The binder covers a patch of neighboring helices on a ferritin-like diiron domain-containing protein from an Elusimicrobiota bacterium, a surface that mixes charged, polar and nonpolar side chains. The binder is a 114-residue nanobody, and both chains are numbered sequentially. No experiment supports the structures or binding outcomes described here; all are computed predictions.

Target: MQKSQLIKVLQEILEFEYTDLFVYNAEAELFKKKIKNGENLVKMYKNFAMDELTHADVISQKIISLKGVPRWKYKLIEISKYVHETLKNHIERELQAIRIYTNLLSQIEDREFKITIKGIISNEKDHLIHLTKFYNNLK

Starting nanobody: QVQLVESGGGLVQAEGSLRLSCLVSGDISRYVFMGWYRQAPGKQREFVARISSSGSIIYADSVRGRFTISKDNSKKTLYLQMGSLQPEDTAVYYCRLFSPGFYWGQGTQVTVSS

This is the structural model for those sequences.
Amino acid sequence: MQKSQLIKVLQEILEFEYTDLFVYNAEAELFKKKIKNGENLVKMYKNFAMDELTHADVISQKIISLKGVPRWKYKLIEISKYVHETLKNHIERELQAIRIYTNLLSQIEDREFKITIKGIISNEKDHLIHLTKFYNNLK
Amino acid sequence: QVQLVESGGGLVQAEGSLRLSCLVSGDISRYVFMGWYRQAPGKQREFVARISSSGSIIYADSVRGRFTISKDNSKKTLYLQMGSLQPEDTAVYYCRLFSPGFYWGQGTQVTVSS
Repeated sequence: MQKSQLIKVLQEILEFEYTDLFVYNAEAELFKKKIKNGENLVKMYKNFAMDELTHADVISQKIISLKGVPRWKYKLIEISKYVHETLKNHIERELQAIRIYTNLLSQIEDREFKITIKGIISNEKDHLIHLTKFYNNLK
Repeated sequence: QVQLVESGGGLVQAEGSLRLSCLVSGDISRYVFMGWYRQAPGKQREFVARISSSGSIIYADSVRGRFTISKDNSKKTLYLQMGSLQPEDTAVYYCRLFSPGFYWGQGTQVTVSS
């Protein structure tokens, strides 16, 4: 993959990660003290937002190392007021993130960057497990 | 393969203090991000604090103002100074290095008695 093409792919991933960061934080604020067991949901969403920030920072550092600019486009995202819908949407997005990163992993050559992407994939799979557990345990 | 070894945990009374250390087998200056996470029994692992190679620091809301993260590159050590400890701070504390890689330590137990 050409360097300029890799930078563009990483910038698109950066947009994806920042979207999840903002959505998780907004949902955590929306659901704060508003639902039964809301403390656990809010804590989970805040933890995942911190993970998405970490992923965004890691991807930004890679873009900088390639002498690119870590730019991304703001995108308006509708936030559901229903916990079930937010969990379903996040499960779908975590699956998409895993696919995106798995495809990227197959196209990169740098050993340490491969280790980084594998770490991010593992982290997204952990999110998927916790989101699915929470979704399945809703009454 | 880098190894991370946490130490400094133990039993402490509420309002007490502890200092955790994370000794790294390799050069920590090569990692952009270093951090602490914790896990209470039956809970998911949660973020505590992160320091970058440029010195930028982020804390979880629950620990801001009470905990201080720092590092010493020459000693290959990441630190977490914990003050005003409360029973809800009881957990296994893990250090982490990332960018490059994602690496965890084995953890050190912190128990805060009321």

The first round makes the mutation F98Q in the nanobody's CDR3, and computed binding goes down sharply. F98 lies against target T54 and V58, whereas the glutamine variant cannot be placed reliably on the target. A flexible, polar amide is probably a poor substitute for a ring that covers these methyl-bearing side chains.

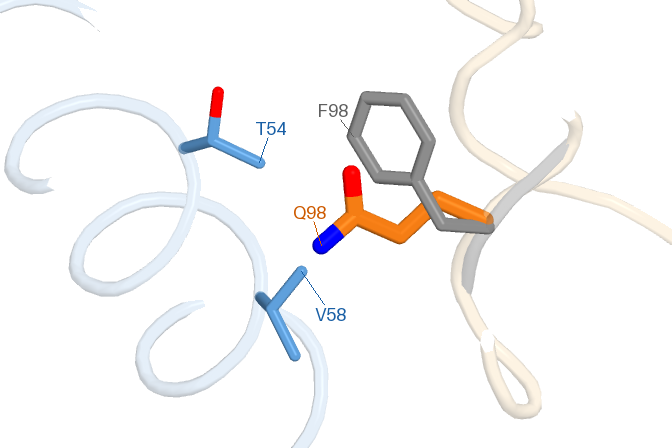
F98Q overlaid on the earlier pose beside target T54 and V58, with the old side chain gray, the new one orange and target residues blue. In every panel, a dashed line is a polar contact in that particular model; only those that persist from model to model count as bonds in the text.

Round two tries F102Q, also in CDR3, which is computed to be strongly unfavorable. F102 rests on target G119 and I120, and without it the binding mode becomes uncertain. Glycine leaves a helix surface open, which likely suits a broad, flat ring.

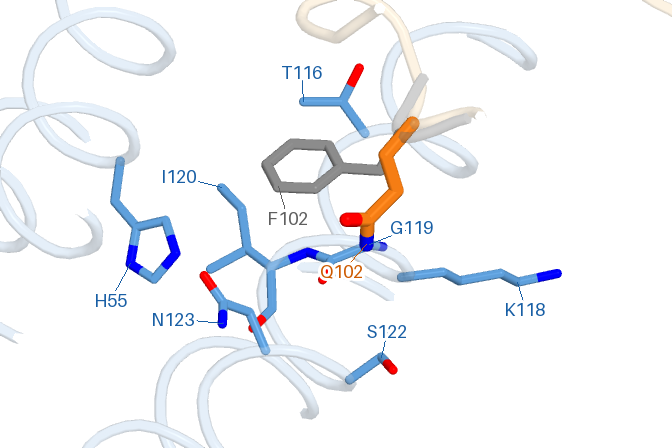
F102Q overlaid on the earlier pose, near target G119, I120 and N123.

Round three combines V32R in CDR1 with F98W and G101D in CDR3, and is expected to hurt greatly. Originally V32 touches target Q61, F98 covers T54 and V58, and the backbone of G101 hydrogen-bonds to target T116. No dependable complex emerges. All three replacements add bulk, so crowding is plausible, but none can be singled out.

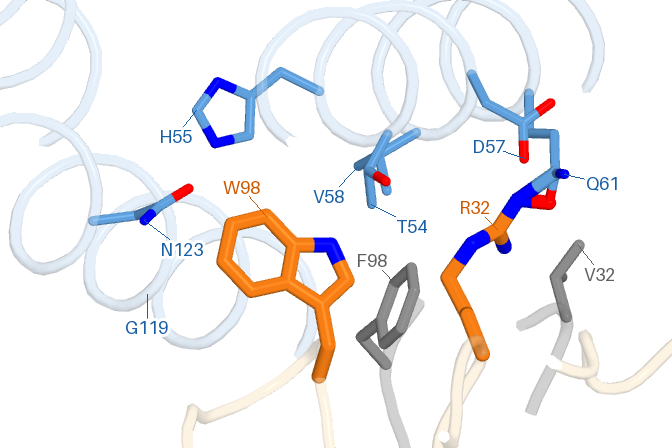
F98W and V32R, with target T54, V58 and Q61.

With Y31A in CDR1, S53N in CDR2 and P100G in CDR3, round four sees computed binding go up. Binder positions 31 and 53 make no lasting contact before or after. P100 leans on target E112, while G100 only grazes I115, T116 and G119. The nanobody shifts: F33 gains target T54, framework K43 forms a salt bridge with target E39, and the backbone of framework Q44 hydrogen-bonds to target N40. Contacts from V32 and F33 to target Q61, and from Q44 to target H130, disappear. A more flexible CDR3 may permit this reseating, though the mutations are not separated. All three carry forward.

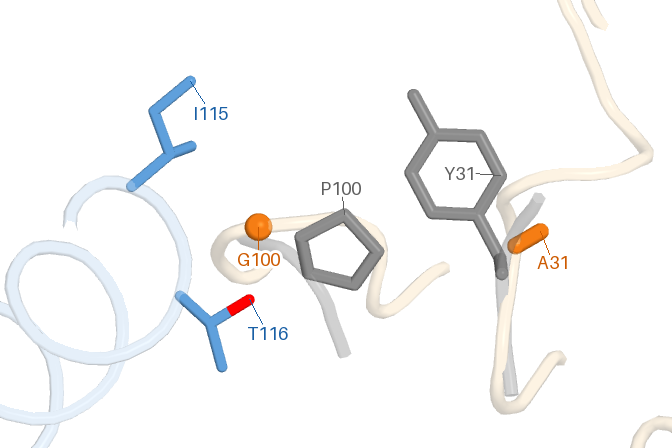
P100G and Y31A, with the old binder overlaid on the new pose near target I115 and T116.

Round five introduces G100V, which is expected to hurt badly. The glycine's light contact with target I115, T116 and G119 gives way to an unresolved placement. The shifted loop may lack room for a branched side chain, or need a backbone shape that valine resists.

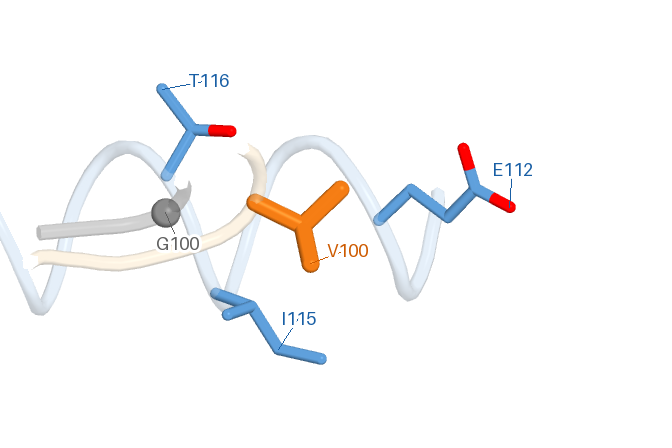
G100V beside target E112, I115 and T116.

Round six changes three consecutive CDR2 residues, S56D, I57T and I58N, and is computed to be highly favorable. Binder positions 56 and 57 have no persistent target contact in either form. I58 sits against target M50, while N58 merely brushes L53. Elsewhere, V32 settles onto target D57 and V58, and F33 gains target M50 but loses D57; binder R50 loses its hydrogen bond to target T54. The benefit may come from this rearranged packing, with no single mutation identifiable as its cause. This becomes the best design so far.

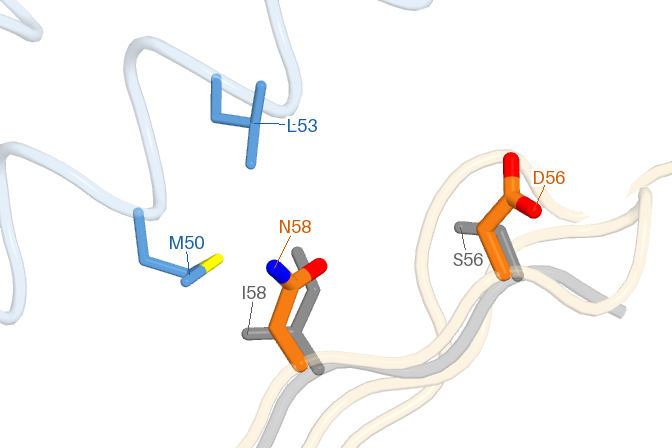
I58N and S56D, with target M50 and L53.

In round seven, R50N in CDR2 sends computed binding steeply down. The binder's arginine lies along target M50 and forms a salt bridge with target D57; with asparagine, no trustworthy arrangement is found. The shorter, neutral side chain presumably supplies neither the reach nor the charge.

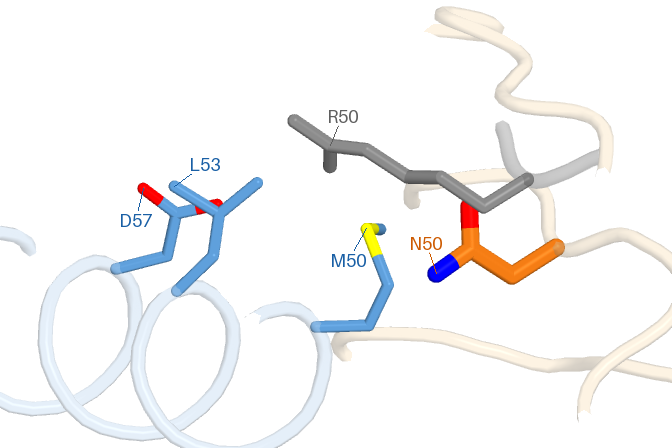
R50N among target M50, L53 and D57.

Round eight brings together F33I, N53Y and F102Y, and computed binding stays about level. F33 contacts target M50 and T54, while I33 contacts T54 and D57. N53, which by now hydrogen-bonds to target Q61, becomes a tyrosine resting on D57 and Q61. F102 now lies against target D51, T54 and N123, and Y102 keeps D51 and N123. Binder F98 gains target G119, but V32 loses target D57 and V58. Gains and losses may cancel, and the mutations are not kept.

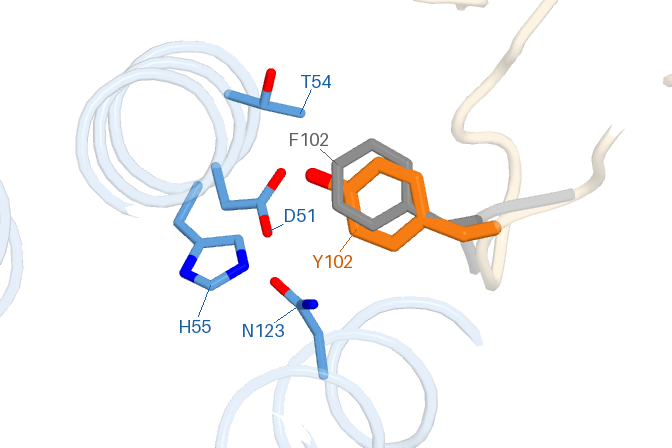
F102Y with target D51, T54, H55 and N123.

Round nine pairs R30H and F33N in CDR1 with G100V, a set computed to be very unfavorable. It removes the arginine that pairs with target E112, the ring over target M50 and T54, and the glycine near target T116, leaving the complex poorly defined. Since G100V was damaging alone, little can be concluded about the other two.

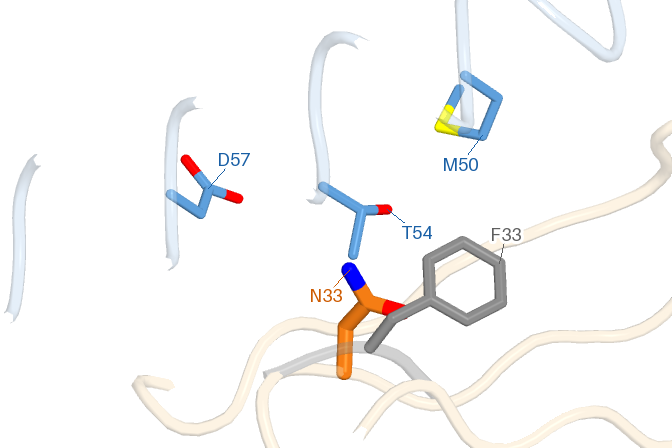
F33N overlaid on the earlier pose, near target M50, T54 and D57.

F98I, in round ten, is expected to hurt severely. At this stage F98 spans target T54, V58, T116 and I120. Isoleucine only skims the first three, and the nanobody adopts a different pose. Hydrophobicity alone seems insufficient: the site appears to need the ring's length and shape to bridge two helices.

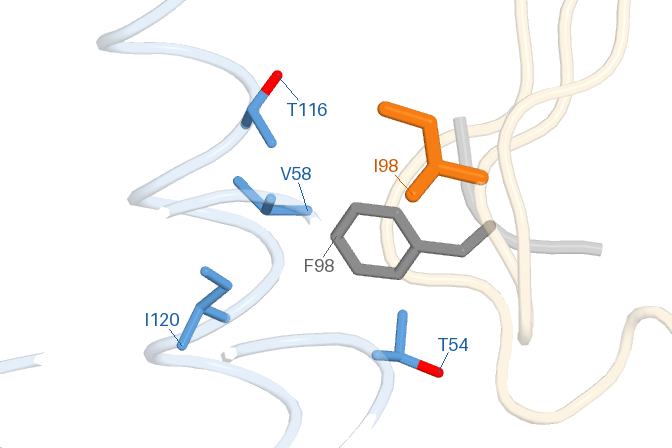
F98I among target T54, V58, T116 and I120.

Round eleven applies N53S, F98D and F102Q, and computed binding falls a long way. The mutations replace the hydrogen-bond partner of target Q61 and both CDR3 phenylalanines, and no clear binding mode remains. Losing both rings is the likely cause, given the earlier single mutations.

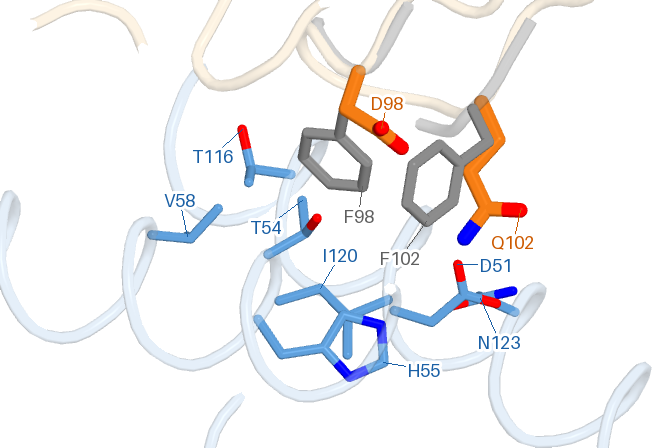
F102Q and F98D overlaid on the earlier pose, with target D51, T54, V58, I120 and N123.

Round twelve makes T57I, restoring the original CDR2 residue, and is computed to be favorable. Neither side chain holds a target contact, so the contacts do not explain the gain. It does suggest that round six owed its improvement to S56D, I58N or both. I57 joins the best design so far.

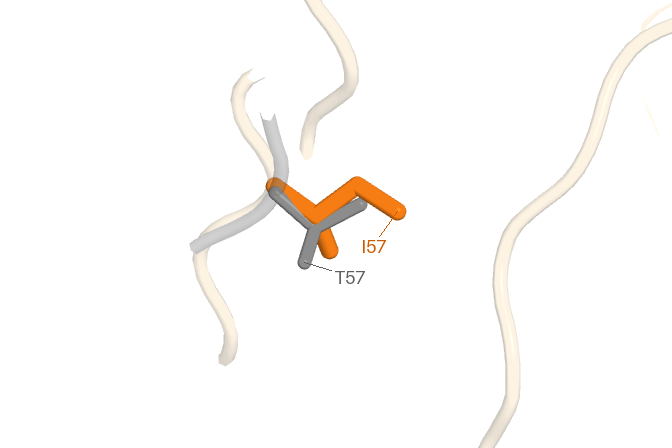
T57I, with no target residue close enough to be drawn.

For round thirteen's N53S, N58V and F98E, computed binding goes far down. N53 had bonded to target Q61, N58 had lightly met target M50 and L53, and F98 had filled its site between helices. The variant's position is uncertain. A carboxylate in that largely nonpolar site is probably costly, although it is not tested alone here.

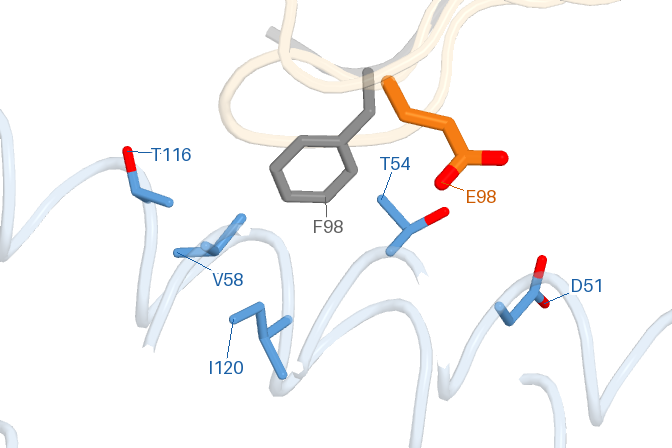
F98E overlaid on the earlier pose, among target D51, T54, V58, T116 and I120.

Round fourteen, with V32F, S52Y and N53V, is expected to hurt. The nanobody binds in another orientation. Binder residue 32 leaves target D57 and V58 for D51, T54, H55, G119, I120 and N123. S52 just reaches target D57, whereas Y52 meets K118, G119 and S122. V53 trades the bond to target Q61 for a backbone hydrogen bond to S122 and packing against S122 and D126. The added rings may not fit the previous pose, and their new contacts apparently fail to compensate.

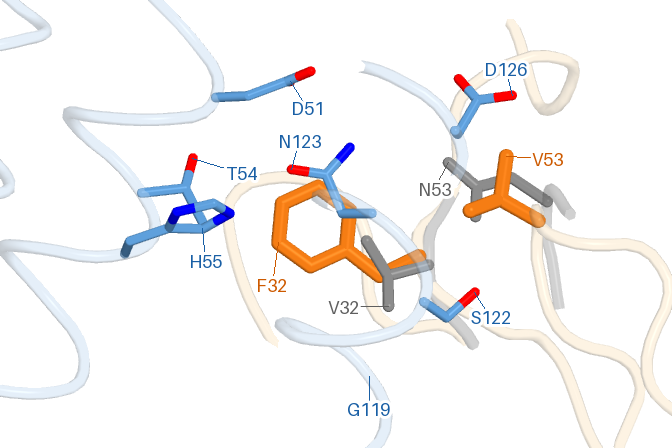
V32F and N53V, with the old binder overlaid on the new pose near target D51, T54, G119, S122 and D126.

Round fifteen tests S52K, N58S and F98V, and the result is computed to be markedly unfavorable. S52 and N58 had only glancing contacts, with target D57 and with M50 and L53 respectively, while F98 was closely packed. No credible placement results. Valine is smaller still than isoleucine, making F98V the likeliest contributor.

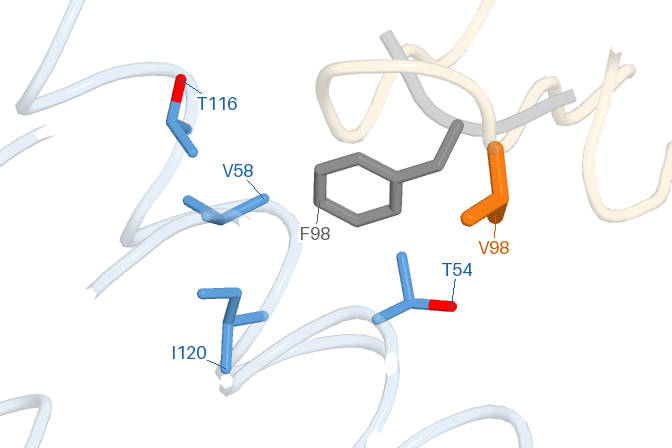
F98V beside target T54, V58, T116 and I120.

The best design overall comes from round twelve and carries Y31A, S53N, S56D, I58N and P100G. Its interface is confidently modelled, and its predicted binding is far better than that of the starting nanobody.

Final nanobody: QVQLVESGGGLVQAEGSLRLSCLVSGDISRAVFMGWYRQAPGKQREFVARISNSGDINYADSVRGRFTISKDNSKKTLYLQMGSLQPEDTAVYYCRLFSGGFYWGQGTQVTVSS

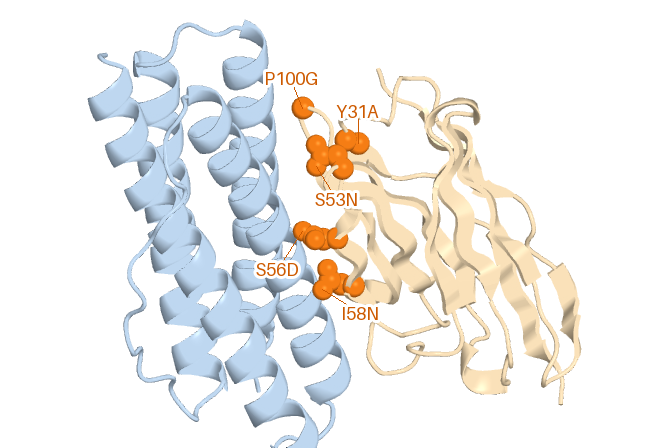
The final complex, with the target pale blue, the binder pale orange and side chains that differ from the start as orange spheres.

Against this target, the predictions favor phenylalanine at binder position 98, bridging target T54, V58, T116 and I120, and an aromatic ring at binder 102 against target D51 and N123. They favor arginine at binder 50 for its salt bridge to target D57, and glycine over valine at binder 100. Supporting contacts, less directly tested, come from nonpolar V32 and F33 over target M50 to V58, N53 bonding to target Q61, and R96 pairing with target D51. The framework also contributes, with binder K43 meeting target E39, and binder Y37 and residues 44 to 47 engaging target N40, K43, N47 and M50. The predictions argue against polar or smaller aliphatic residues at binder 98, glutamine at 102, a short neutral residue at 50, and the combination of V32F, S52Y and N53V.